Engineer: The target is an anti-anti-sigma regulatory factor from Thermaerobacter: MDDVLQLPAGSGHRLLLNGDLDFERAERIAAALQRYAGGPVVLDLSRCQFIDSTGIGVLVDALRSYAARGIEVTAVRVRPAVFEVLEIVGAVDVFGRGLFEIVLDEGEDA

The starting binder is a 118-residue nanobody: EVQLVESGGGLVQPGGSLRLSCAASGFTFRYHFFSWVRQAPGKGLEWIGRILFFGKTDYNPSLKSLVTISRDNSKNTLYLQMNSLRAEDTATYYCARSTSIRGPFDYWGQGTTVTVSS

How does it sit?

Analyst: The structures and every change in binding are predictions, not measurements. Numbering is sequential along each chain, with no antibody scheme. CDR1 lies along the target's helical stretch from S53 to D61. CDR2 covers a largely hydrophobic surface that includes target I56, V60, I88 and V89, while CDR3 reaches from target S53 to E84.

Engineer: Binder K56 rests on target I88 and hydrogen-bonds to the backbone of E87 and I88, while binder S98 grazes target S53. What is the effect of K56Q+S98D?

Analyst: Negative, by prediction, and no reliable pose emerges. Losing the lysine's bonds may matter, but the two edits cannot be separated.

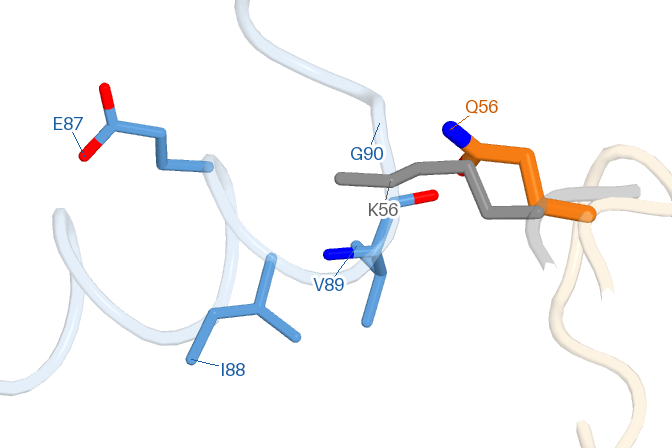
K56Q beside target E87, I88, V89 and G90, with the old side chain gray, the new one orange and target residues blue. In every panel, a dashed line is a polar contact in that particular model; the description keeps to bonds found in a majority of the models.

Engineer: Binder R30 forms a salt bridge with target D61. Where does R30S land relative to the start?

Analyst: About level in predicted binding, so R30 stays. Serine makes no lasting contact, which suggests the bridge contributes little.

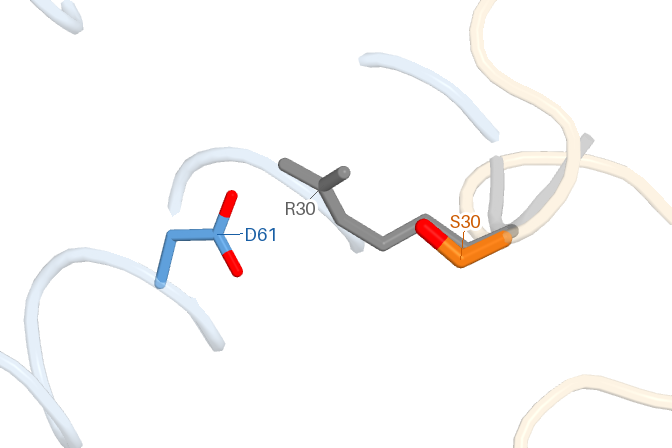
R30S beside target D61.

Engineer: Binder Y31 lies against target T54, G57 and D61, hydrogen-bonding to D61 and, through its backbone, to S53. Does Y31R loosen the hold?

Analyst: Yes, the predicted hold is reduced, and the pose is uncertain. Despite the nearby aspartate, a flexible, charged side chain may suit this helix face poorly.

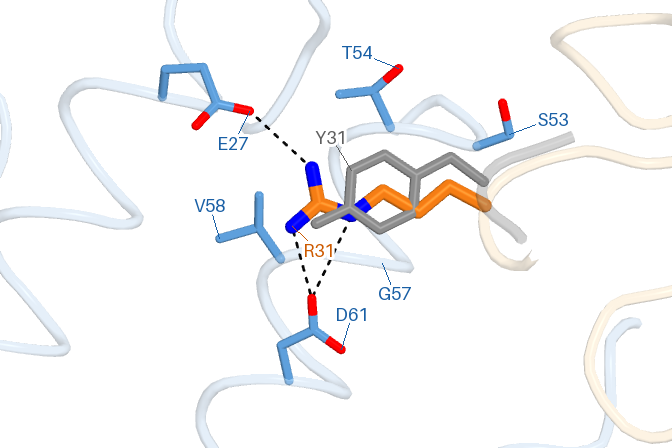
Y31R with target S53, T54, G57 and D61.

Engineer: Binder F54 nestles against target V60, G90, A91 and V94. What does changing it along with that tyrosine, Y31H+F54L, do?

Analyst: It weakens predicted binding and leaves no dependable pose. Both side chains shrink, so either could lose packing.

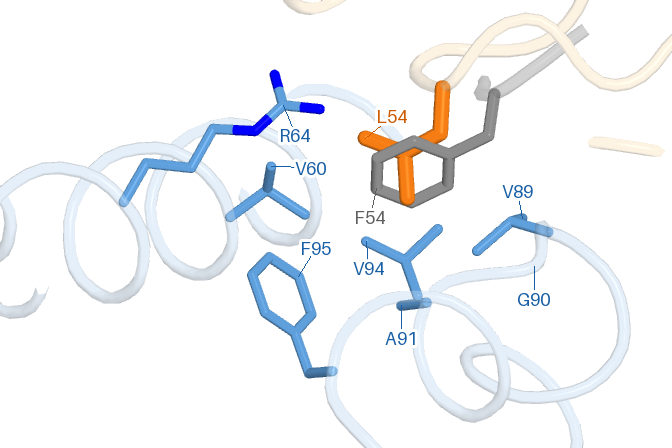
F54L with target V60, G90, A91 and V94.

Engineer: How does R30K+Y31F look, changing both binder residues that bond to target D61?

Analyst: Poor: computed binding deteriorates, and the placement is unclear. Phenylalanine lacks tyrosine's hydroxyl and lysine is shorter than arginine, but neither edit can be blamed alone.

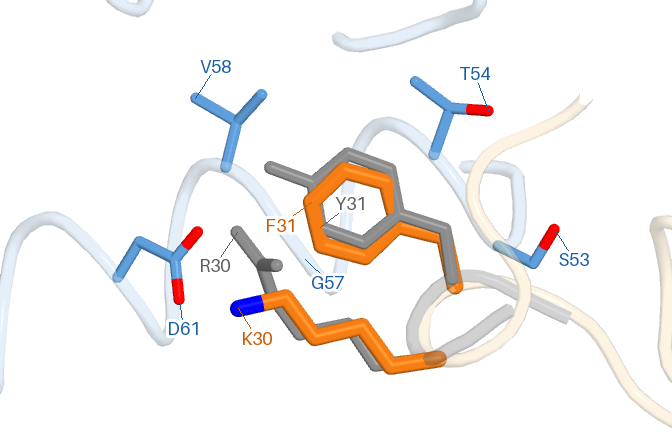
R30K+Y31F with target T54, G57 and D61.

Engineer: Binder T99 hydrogen-bonds to target S53 through its backbone. What is the effect of T99R?

Analyst: Positive for predicted binding, so this becomes the working design. R99 keeps the backbone bonds and also lies against target F23 and D52, while binder F53 gains target S53 and loses V60. The longer side chain probably helps by reaching an aromatic ring and an acidic group, both good partners for arginine.

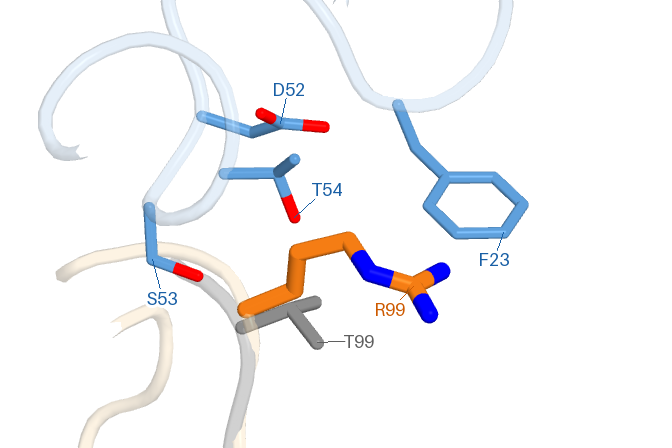
T99R with target F23, D52, S53 and T54.

Engineer: Binder L52 now touches target I88, and binder F54 still covers the patch around target V60 and V94. Where does L52Y+F54W land?

Analyst: Below the working design in predicted binding. Both new residues keep those contacts and add target V89, so the contacts do not explain the drop. The larger rings may fit awkwardly.

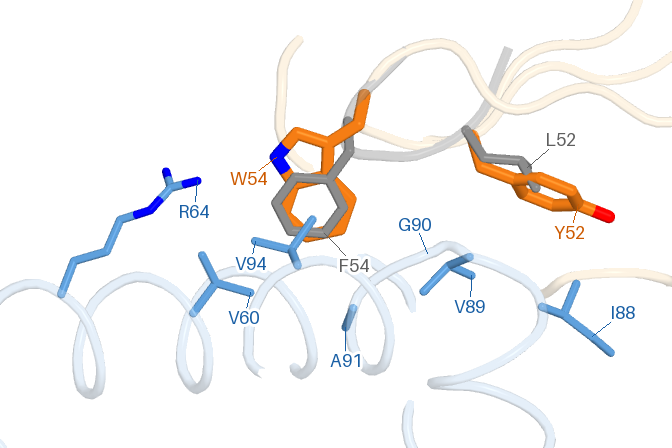
L52Y+F54W with target V60, I88, V89 and V94.

Engineer: Binder I101 sits against target I88 and V89, and binder R102 pairs with target E84. Does I101L+R102P reduce the hold?

Analyst: Yes, the modelled hold is weaker. L101 only brushes those two residues, and proline cannot form the salt bridge. Either loss could matter, as could proline's constraint on the loop.

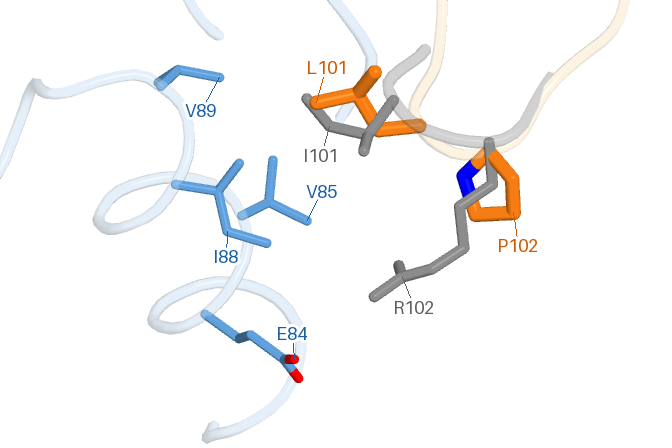
I101L+R102P with target E84, V85, I88 and V89.

Engineer: Binder Y31 still covers target T54, G57 and D61, with hydrogen bonds to S53, T54 and D61. What does Y31L do?

Analyst: It strengthens predicted binding and joins T99R in the working design. Leucine keeps only the backbone bond to target S53. Binder S100 gains target F50, while binder F53 loses target S53 and binder I101 loses target I88. These contacts do not readily explain the gain, though the tyrosine's bond to D61 appears dispensable.

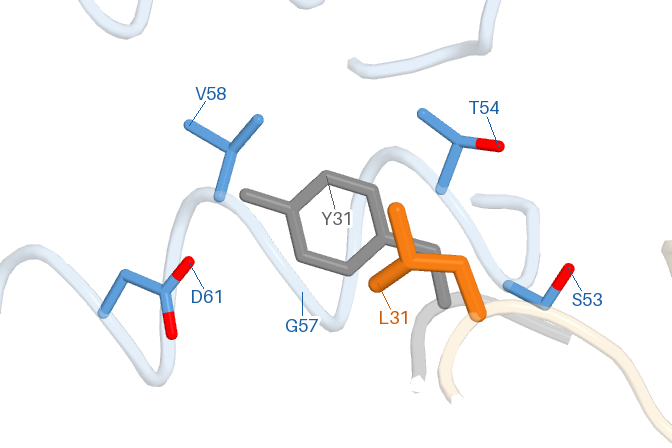
Y31L with target S53, T54, G57 and D61.

Engineer: Binder F29 has no consistent contact with the target. How does F29S look?

Analyst: Very poor: predicted binding falls sharply, with no trustworthy pose. The ring probably supports CDR1 from within, which a small polar serine could not do.

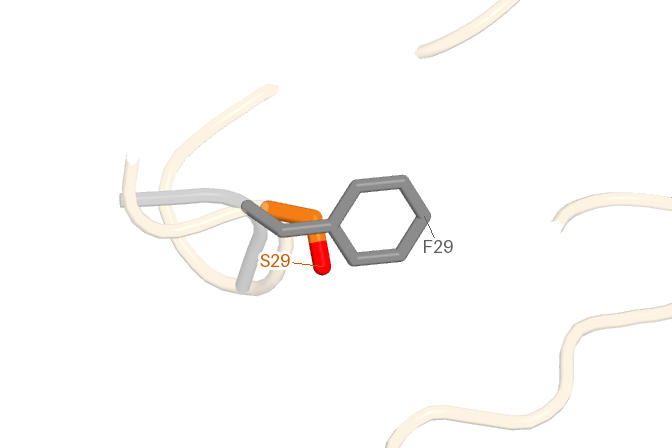
F29S, with no target residue close enough to be drawn.

Engineer: Binder L52 touches target I88 and V89 in the working design. What is the effect of L52F?

Analyst: Strongly negative, as computed. Phenylalanine touches the same pair and binder I101 regains I88, but binder K56 and S100 lose their packing on target I88 and F50, respectively. A ring here may displace its neighbors, which would also fit the design containing L52Y.

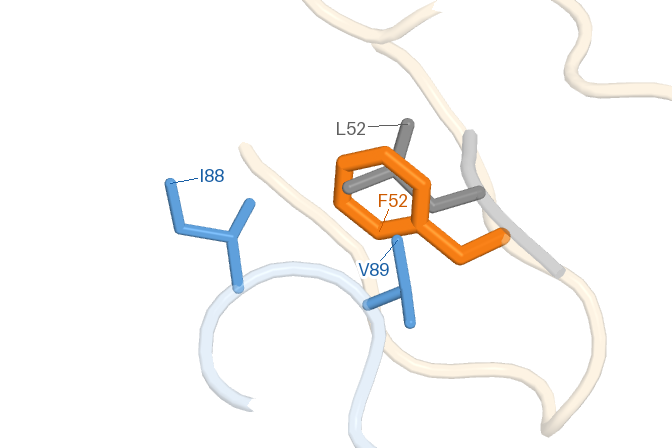
L52F with target I88 and V89.

Engineer: Binder L31 has just its backbone bond to target S53, which binder H32 skims. Where does L31F+H32F land?

Analyst: Above the working design in predicted binding, so both edits carry forward. F31 keeps the bond and covers target T54, G57 and D61, while F32 only grazes S53 and T54. Binder F53 trades target G57 for S53, and binder I101 regains target I88. Binder K56 loses its bond to target E87 and its packing on I88.

Glycine leaves room on a helix for a flat ring, which may favor F31. Yet F31 also appeared in the unsuccessful R30K+Y31F, so context seems to matter, and neither edit earns the credit alone.

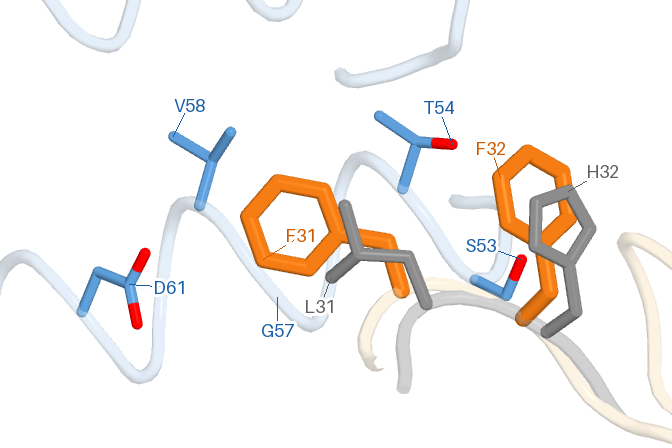
L31F+H32F with target S53, T54, G57 and D61.

Engineer: Binder F34 makes no lasting target contact. Does F34M loosen the hold?

Analyst: No, the predicted hold is about the same, and F34 stays. Methionine does not engage the target either. Binder F32 and K56 pick up packing on target T54 and I88, respectively, and binder R99 forms a salt bridge with target D52, all without clear benefit.

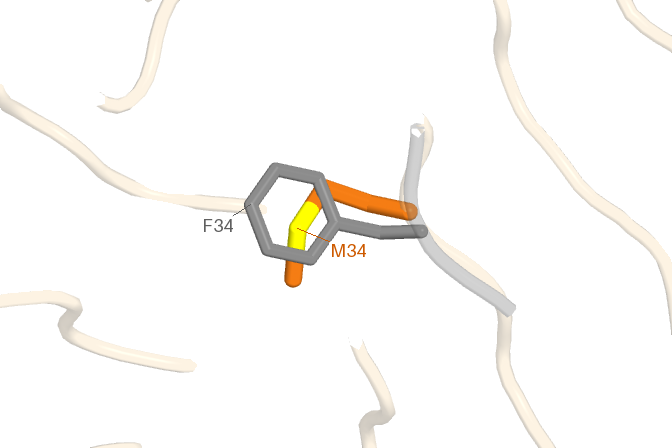
F34M, with no target residue near enough to show.

Engineer: Binder F53 lies against target S53 and I56. What does F53I do?

Analyst: It weakens predicted binding. Isoleucine keeps only I56, although binder F54 gains target V89 and binder R99 bridges to target D52. The broad ring likely fills this space better than a branched chain.

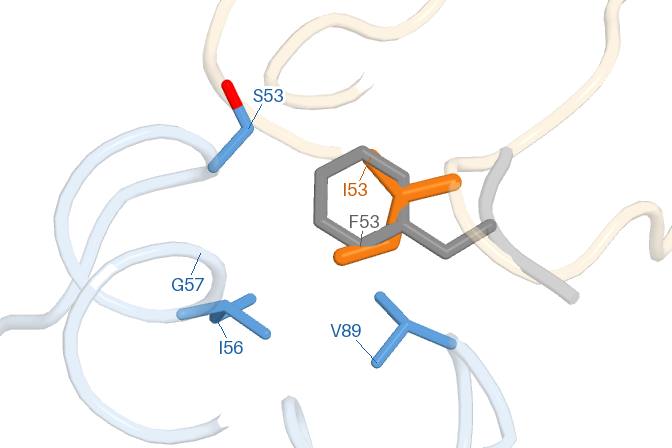
F53I with target S53, I56, G57 and V89.

Engineer: Binder F31 covers target T54, G57 and D61, and binder F54 covers target V60, G90, A91 and V94. How does F31R+F54E look?

Analyst: Far worse in predicted binding, with no settled pose. Two packing rings become charged groups that are probably costly to bury, though their shares of the loss are unknown.

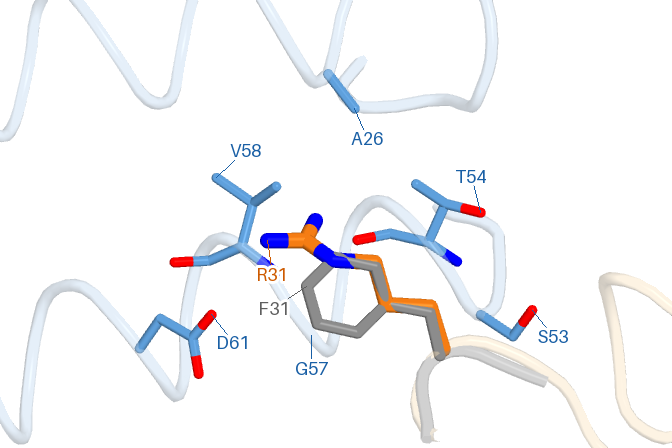
F31R laid onto the earlier design's pose, with target S53, T54, G57 and D61.

Engineer: What is the effect of F54S alone, at that same patch around target V60 and V94?

Analyst: Strongly negative in the prediction, and the binder cannot be placed reliably. Serine is presumably too small and polar to cover this hydrophobic surface.

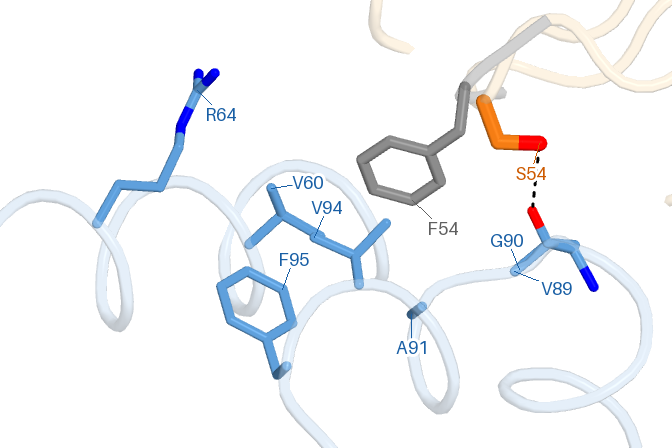
F54S with target V60, G90, A91 and V94.

Engineer: Binder F33 touches target S53 and V89. Where does F33T land?

Analyst: Far below the working design in predicted binding, again without a dependable pose. The ring spans two helical stretches of the target, and threonine is probably too short to do so.

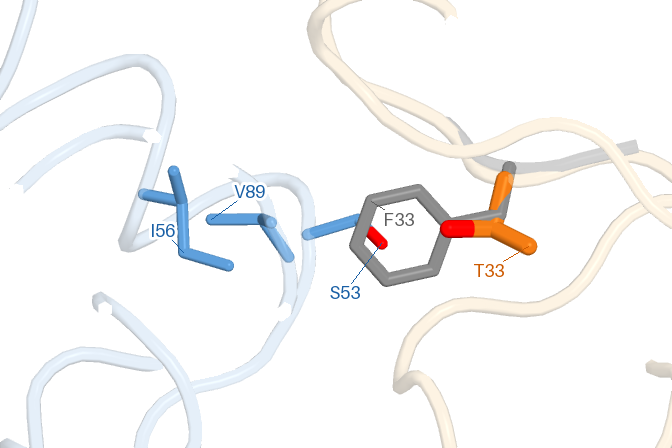
F33T with target S53, I56 and V89.

Engineer: Which design comes out best overall?

Analyst: The one carrying Y31F+H32F+T99R relative to the start. Its predicted binding is far better, and its modelled interface is moderately confident. Its sequence is: EVQLVESGGGLVQPGGSLRLSCAASGFTFRFFFFSWVRQAPGKGLEWIGRILFFGKTDYNPSLKSLVTISRDNSKNTLYLQMNSLRAEDTATYYCARSRSIRGPFDYWGQGTTVTVSS

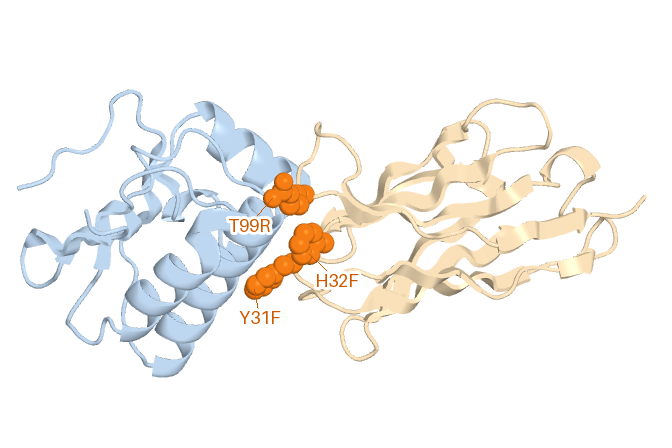
The whole final complex, with the target pale blue, the binder pale orange and the side chains that differ from the start as orange spheres.

Engineer: What does this target want from a binder?

Analyst: The predictions favor closely fitted hydrophobic side chains across its helices: binder F33 between target S53 and V89, binder F53 on target S53 and I56, and binder F54 on target V60, G90, A91 and V94. At binder position 31 they favor leucine over tyrosine, and phenylalanine further still when paired with F32. At 99 they favor arginine, which reaches target F23 while its backbone bonds to S53.

Binder K56, I101 and R102 contact the target from E84 to V89 and seem worth keeping, though that evidence comes only from paired edits. Binder positions 30 and 34 tolerate serine and methionine, respectively. The predictions disfavor arginine at 31, rings in place of L52, and small polar residues at 33 or 54. They also favor keeping binder F29, which appears to matter without steadily touching the target.